# Side-chain swaps in an antibody Fv against a Paenibacillus recombinase family protein

The target is a recombinase family protein from Paenibacillus, possibly a single domain of it.

Target sequence: MKAMAILRDSSFESAEEQRLSITSFAQSENIKVAYWHQIFEDNYAGIYDKLPKLDAVIVTKVSRISKEVKMLDEFKKTLYKNGVKLISMFS

Starting Fv, with each chain numbered sequentially: VH: QVQLVQSGAEVKKPGSSVKVSCKASGGTSRFPFIHWVRQAPGQGLEWMGGIILKIGMADYNQRFKGRVTITADESTSTAYMELSSLRSEDTAVYYCARSTIIYDGGYYFDYWGQGTLVTVSS VL: DIVMTQTPLSLSVTPGQPASISCRSSQSLLLSGVGNLLHWYLQKPGQSPQLLIYFASNRASGVPDRFSGSGSGTDFTLKISRVEAEDVGVYYCMQTLLDPPTFGQGTKLEIK

This is the structural model for those sequences.
Amino acid sequence: MKAMAILRDSSFESAEEQRLSITSFAQSENIKVAYWHQIFEDNYAGIYDKLPKLDAVIVTKVSRISKEVKMLDEFKKTLYKNGVKLISMFS
Amino acid sequence: QVQLVQSGAEVKKPGSSVKVSCKASGGTSRFPFIHWVRQAPGQGLEWMGGIILKIGMADYNQRFKGRVTITADESTSTAYMELSSLRSEDTAVYYCARSTIIYDGGYYFDYWGQGTLVTVSS
Amino acid sequence: DIVMTQTPLSLSVTPGQPASISCRSSQSLLLSGVGNLLHWYLQKPGQSPQLLIYFASNRASGVPDRFSGSGSGTDFTLKISRVEAEDVGVYYCMQTLLDPPTFGQGTKLEIK
């Protein structure tokens, strides 16, 4: 399974803490994290052109993608269209 | 079949700490997540945090961060919740509940422990 | 946090009659590819909560078919087609779309 990890720095969990968590999870599941993308100021540039090459996107929480439900839904639709699964570690 | 068994009731003084355990048994879930939910007398349900048993990584409701520590022992399939600096308003039943990673971003609590009453009084 | 609002907060039902409980969320709970991340629990007197309905409309294993869930987006309903004595307790809706997961305030169902 080939994945992209998405990070978003927060006061709750830093992007580095998220990286360590996802690394530990991916290793235990034998998942290759081929790309790492940190979102700054809701900039999603560079994510979508990689989706055809991926099996999954991994986040620690879905709120790393967005806290706006409309944006989260649009992102999930784009994953679905590309056959990409969303893995959220802290469901 | 899944069972969540919690430690027994506790009576505590203000300013002390309590540690409640939740032992999970049964089931075939690849990544059990143990959640902690409290219910004050006559009140609703409030999520406190949880932990992925397999890797020991905890998540917290921001309202409790700083007073709650959630840990796990994978070898015994047991999660622990420790609440410090207890106050009378922390008197509640504390439940553990289970979820699992559902690919595509959904989850729900499928099983609950029996609850642990923690009474904080002087 | 997503706010979950239940109505009514209590109801008293004659045995054999239907009951209906409403749950409204402050934001849509619909997620493409999954459905509505809205779940219903029953807490019988002196017991822990138990799952009734997940993803708005799916009955959990062992739940009688007199329980049904419906709704989408922000408005959800739990219906009991014929209330029985064992249905007494407090009903909670819960959302799991965004952290933290949050519950409605509960609806107490009593038999009159």

All structures and binding outcomes here are computed by a model, and none is measured.

## Step 1: heavy-chain Y103V, D104F and Y107D

Q: Heavy-chain Tyr103 rests on target Ile87, and Tyr107 on target Ser91. Between them, Asp104 forms a salt bridge with target Lys76 and a backbone hydrogen bond with target Leu86. What follows from swapping all three?

A: Predicted affinity is far lower, so the starting design remains the incumbent, the best so far. The model cannot place the variant reliably. Lost charge pairing or aromatic packing could be responsible.

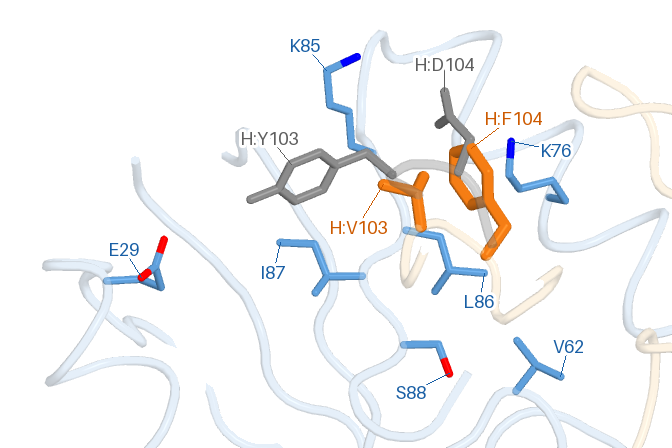
Heavy-chain D104F and Y103V are overlaid on the incumbent's pose near target Lys76, Leu86 and Ile87, with old side chains gray, new ones orange and target residues blue. In every panel, a dashed line is a polar contact in that particular model; the discussion ignores those that don't recur across predictions.

## Step 2: heavy-chain D59L

Q: Heavy-chain Asp59 pairs with target Lys61 and lies against target Phe90. How does leucine fare here?

A: It ranks far worse than the incumbent, with no dependable pose. Leucine is similar in size but uncharged, which suggests that the salt bridge matters more than added hydrophobic surface.

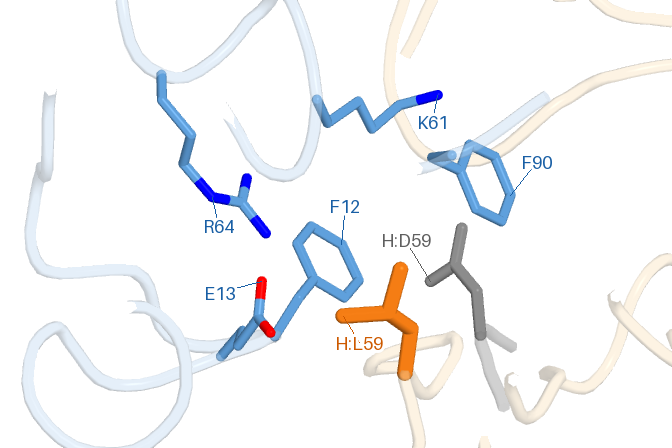
Heavy-chain D59L is shown with target Glu13, Lys61 and Phe90.

## Step 3: heavy-chain R30L and K54G, light-chain G33A

Q: Heavy-chain Arg30 and Lys54 both form salt bridges with target Glu29, while light-chain Gly33 grazes target Lys76. What do leucine, glycine and alanine do in their places?

A: By the model, this variant is far less likely to bind, and its placement is uncertain. Removing both positive partners of Glu29 is a plausible cause, although no swap is isolated.

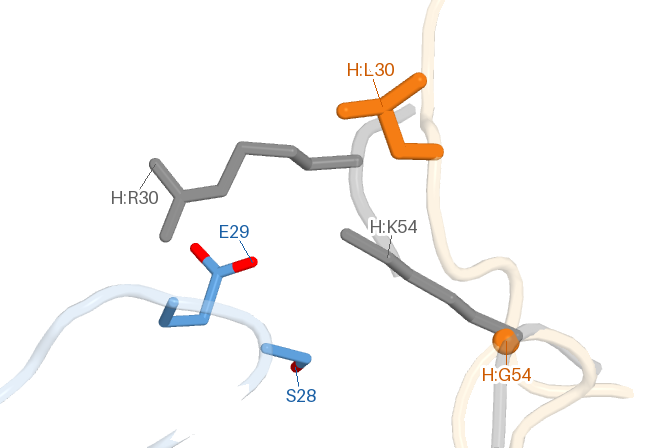
Heavy-chain K54G and R30L are laid onto the incumbent's pose beside target Ser28 and Glu29.

## Step 4: heavy-chain K54H, D59L and T100Q

Q: Heavy-chain Lys54 and Asp59 pair with target Glu29 and Lys61, respectively, and heavy-chain Thr100 has no steady partner. How does the triple swap compare?

A: It ranks far worse and yields no trustworthy structure. D59L is very costly alone, so little can be inferred about its companions.

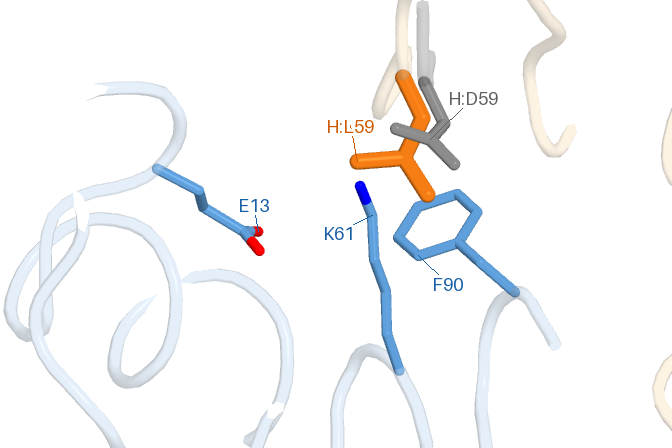
Heavy-chain D59L appears among target Glu13, Lys61 and Phe90.

## Step 5: heavy-chain I55Q

Q: Heavy-chain Ile55, in CDR-H2, leans on target Phe25. What happens with glutamine?

A: The swap is predicted to weaken binding, though less severely than the preceding ones. Its contacts are uncertain, but a polar amide probably suits the phenyl ring less well than a hydrocarbon does.

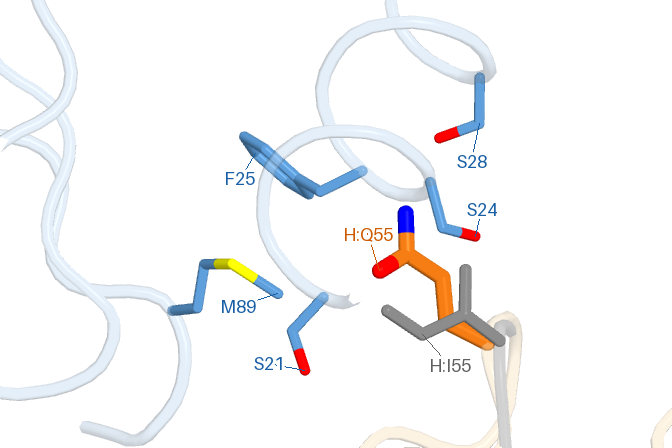
Heavy-chain I55Q is superimposed on the incumbent's pose near target Ser24, Phe25 and Ser28.

## Step 6: heavy-chain A58L

Q: Heavy-chain Ala58 only brushes target Phe90. What does the larger leucine do?

A: Predicted affinity falls far below the incumbent's, and no clear pose emerges. The faint original contact does not explain this; leucine may crowd its own loop.

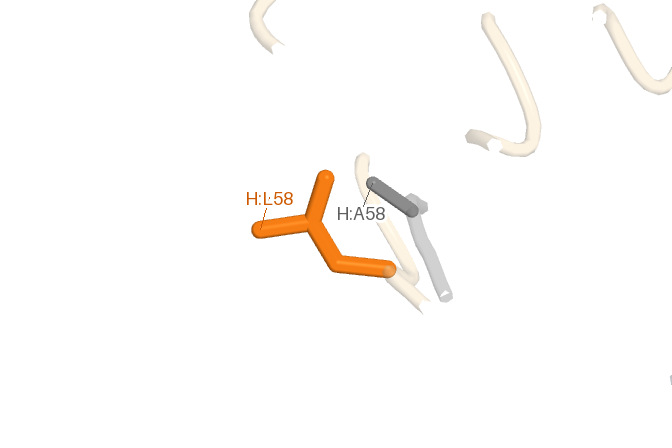
Heavy-chain A58L is shown, with no target residue near enough to draw.

## Step 7: light-chain L31Y

Q: Light-chain Leu31, in CDR-L1, nestles against Leu72 and Lys76 on a target helix. How does tyrosine compare?

A: The model finds binding far less likely and settles on no arrangement. The long, rigid ring may be too bulky for this spot.

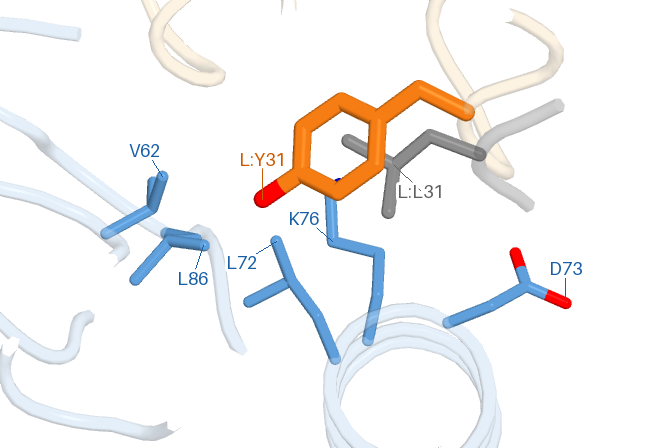
Light-chain L31Y is drawn with target Leu72, Asp73 and Lys76.

## Step 8: heavy-chain F33Y, I52V and D59G

Q: Heavy-chain Phe33, Ile52 and Asp59 all touch target Phe90. Ile52 also meets target Met89, and Asp59 pairs with target Lys61. What comes of changing them together?

A: The variant ranks far worse, without a reliable pose. Losing the Asp59 charge would fit step 2, but the added hydroxyl or shortened branch could also contribute.

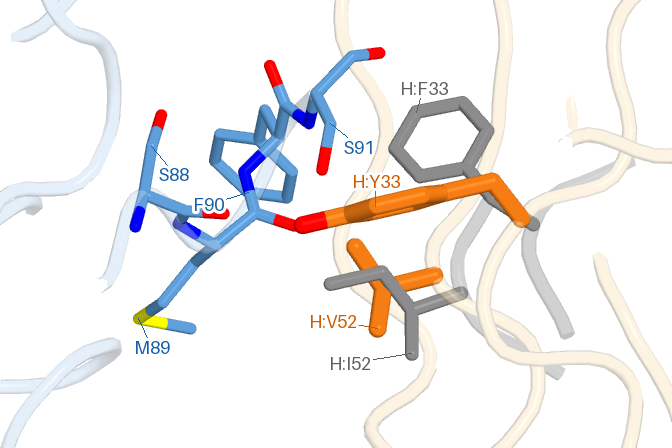
Heavy-chain F33Y and I52V are overlaid on the incumbent's pose by target Met89, Phe90 and Ser91.

## Step 9: heavy-chain Y103V, light-chain S28D and L97N

Q: Heavy-chain Tyr103 contacts target Ile87. Light-chain Leu97 sits against target Val69, which light-chain Ser28 just reaches. How do these swaps fare?

A: They are predicted to weaken binding greatly, and the new contacts are unresolved. Smaller or more polar side chains may cover these two hydrophobic spots poorly.

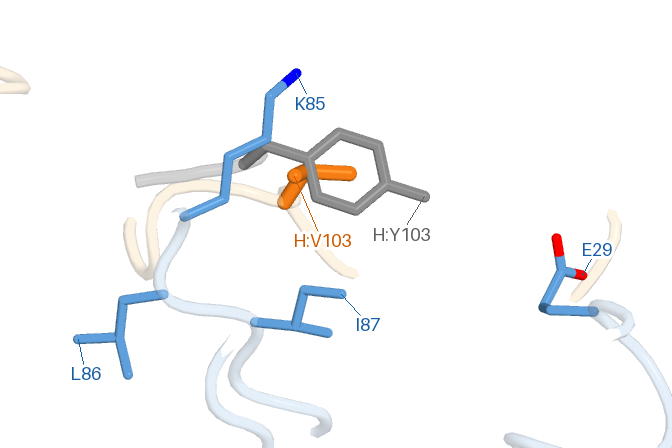
Heavy-chain Y103V is shown near target Glu29, Leu86 and Ile87.

## Step 10: heavy-chain K54I and I101L, light-chain D99E

Q: Heavy-chain Lys54 pairs with target Glu29, and heavy-chain Ile101 touches target Phe25. Light-chain Asp99 forms a salt bridge with target Lys61 and a hydrogen bond with target Ser63. What does one charge removal plus two conservative swaps do?

A: Predicted affinity is far lower, with no credible pose. Glutamate's extra length might misalign the polar contacts, but either heavy-chain swap could share the blame.

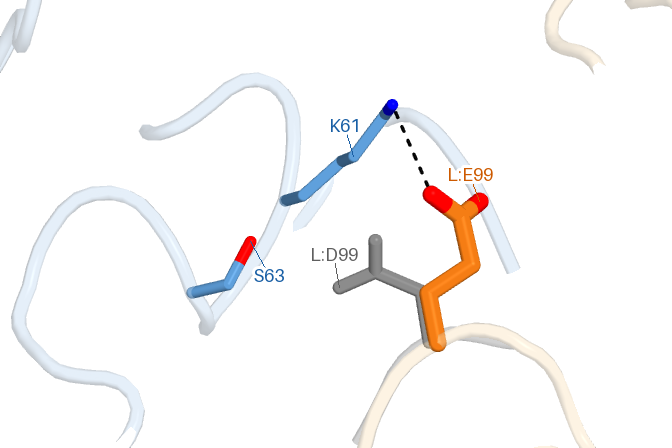
Light-chain D99E appears beside target Lys61 and Ser63.

## Step 11: heavy-chain F33I

Q: Heavy-chain Phe33, in CDR-H1, presses against target Phe90. What happens with isoleucine?

A: The design ranks far better and becomes the incumbent. Ile33 still touches Phe90, and the smaller side chain may let neighboring loops settle more comfortably. Heavy-chain Met57 gains packing with target Thr60, as does heavy-chain Asp59 with target Lys61. Heavy-chain Lys54 trades its salt bridge for a hydrogen bond to target Ser28, so that bridge seems dispensable. Heavy-chain Ile101 and Tyr103 lose their packing against target Phe25 and Ile87.

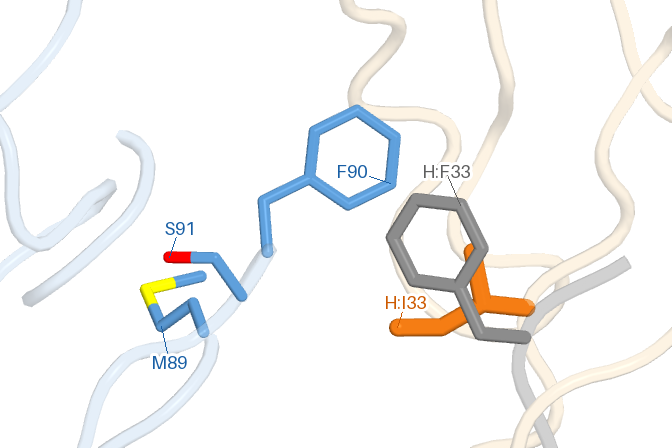
Heavy-chain F33I is drawn with target Met89, Phe90 and Ser91.

## Step 12: heavy-chain I33D, G50L and D59F

Q: Heavy-chain Ile33 and Asp59 lie against target Phe90, which heavy-chain Gly50 skims, and Asp59 also pairs with target Lys61. How does this trio of swaps compare with the incumbent?

A: Binding is far less likely by the model, so the F33I design stays. No pose is dependable, but an acid beside Phe90, added bulk and a lost salt bridge are all possible causes.

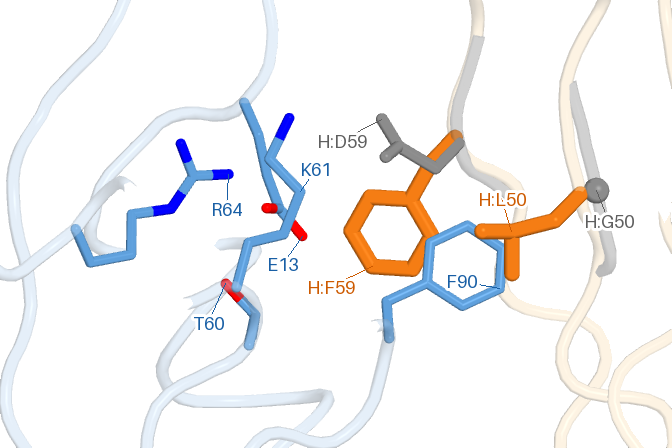
Heavy-chain D59F and G50L are laid onto the incumbent's pose near target Thr60, Lys61 and Phe90.

## Step 13: heavy-chain Y107N

Q: Heavy-chain Tyr107, in CDR-H3, rests on target Ser91. What does asparagine do?

A: Predicted affinity is higher, and Y107N joins F33I in the incumbent. Asn107 hardly reaches Ser91, but heavy-chain Ile101 now meets target Phe25 and Met89, and heavy-chain Tyr103 meets target Met1. Heavy-chain Asp104 loses packing against target Leu86. Removing the ring may free the loop to seat its hydrophobic side chains.

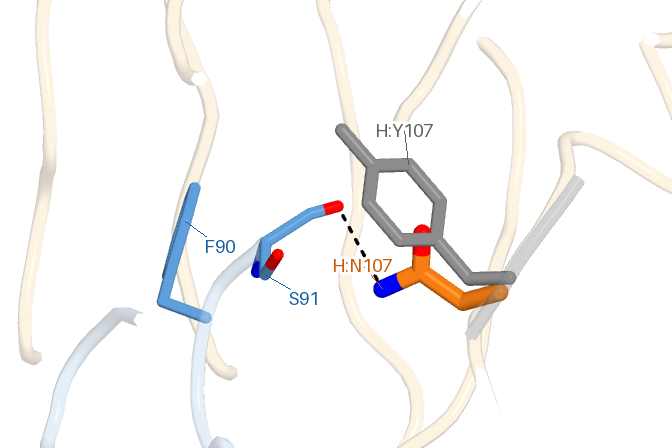
Heavy-chain Y107N is shown beside target Phe90 and Ser91.

## Step 14: heavy-chain I52L, light-chain V34L and L98N

Q: Heavy-chain Ile52 contacts target Met89 and Phe90. Light-chain Val34 grazes target Lys76, and light-chain Leu98 covers target Val69. What is the effect of swapping them?

A: The variant ranks far worse, leaving the incumbent unchanged. It cannot be positioned with confidence, so a polar amide at Val69 and altered branching near Phe90 are only candidate explanations.

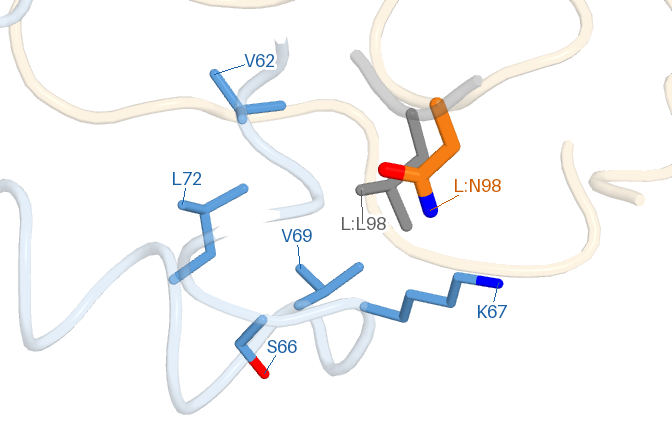
Light-chain L98N appears with target Lys67, Val69 and Leu72.

## Step 15: heavy-chain M57K, A58T and I102Q

Q: Heavy-chain Met57 touches target Thr60 and Phe90, while heavy-chain Ala58 and Ile102 have no steady target contact. How do three more polar residues fare?

A: Together they are predicted to strengthen binding, and all are kept. Lys57 still lies against Phe90, forms a salt bridge with target Glu13 and hydrogen-bonds to target Ser21. Thr58 brushes Phe90, and Gln102 brushes target Leu86 and Ile87. Light-chain Leu97 gains contact with target Leu72. Heavy-chain Asp59 loses packing against target Lys61 but keeps the salt bridge, and heavy-chain Asp104 loses its hydrogen bonding to Leu86. Lysine's hydrocarbon stem and charged tip plausibly suit this mixed surface, though no swap can be credited alone.

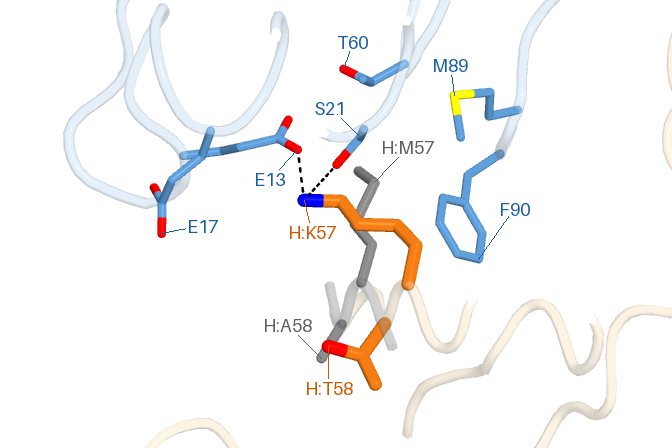
Heavy-chain M57K and A58T are drawn with target Glu13, Ser21 and Phe90.

## The resulting design

The best design overall carries heavy-chain F33I, M57K, A58T, I102Q and Y107N. It ranks far better than the start, and its interface is confidently predicted.

Final sequence: VH: QVQLVQSGAEVKKPGSSVKVSCKASGGTSRFPIIHWVRQAPGQGLEWMGGIILKIGKTDYNQRFKGRVTITADESTSTAYMELSSLRSEDTAVYYCARSTIQYDGGNYFDYWGQGTLVTVSS VL: DIVMTQTPLSLSVTPGQPASISCRSSQSLLLSGVGNLLHWYLQKPGQSPQLLIYFASNRASGVPDRFSGSGSGTDFTLKISRVEAEDVGVYYCMQTLLDPPTFGQGTKLEIK

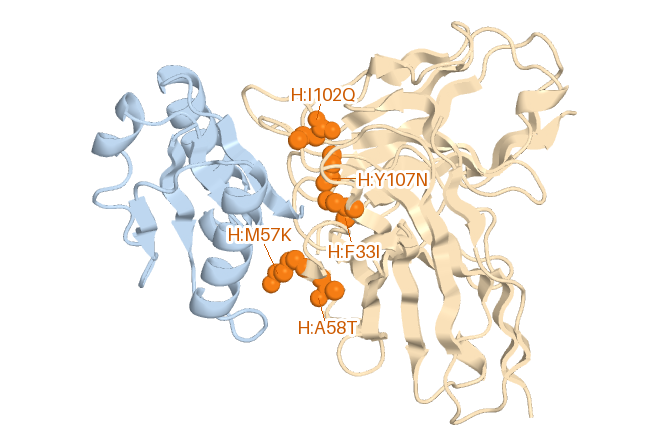
The whole complex shows the target in pale blue and the binder in pale orange, with side chains that differ from the start as orange spheres.

## What this target wants from a binder

The predictions favor compact hydrophobic side chains around target Phe90, Met89 and Phe25, supplied by heavy-chain Ile33, Ile52 and Ile101, with aromatic heavy-chain Phe31 and Tyr103 also covering Phe25. Light-chain Leu31, Leu97 and Leu98 cover a second patch at target Val69 and Leu72.

Around these patches, they favor complementary charges. Heavy-chain Asp59 and light-chain Asp99 face target Lys61, while heavy-chain Arg30, Lys57 and Asp104 pair with target Glu29, Glu13 and Lys76, respectively.

Single swaps give the clearest guidance. On the heavy chain, the model prefers isoleucine to phenylalanine at 33 and asparagine to tyrosine at 107, and it disfavors glutamine at 55 and leucine at 58 or 59. It also disfavors tyrosine at light-chain 31. Polar replacements for light-chain Leu97 and Leu98 look worth avoiding too, although that evidence comes only from combined swaps.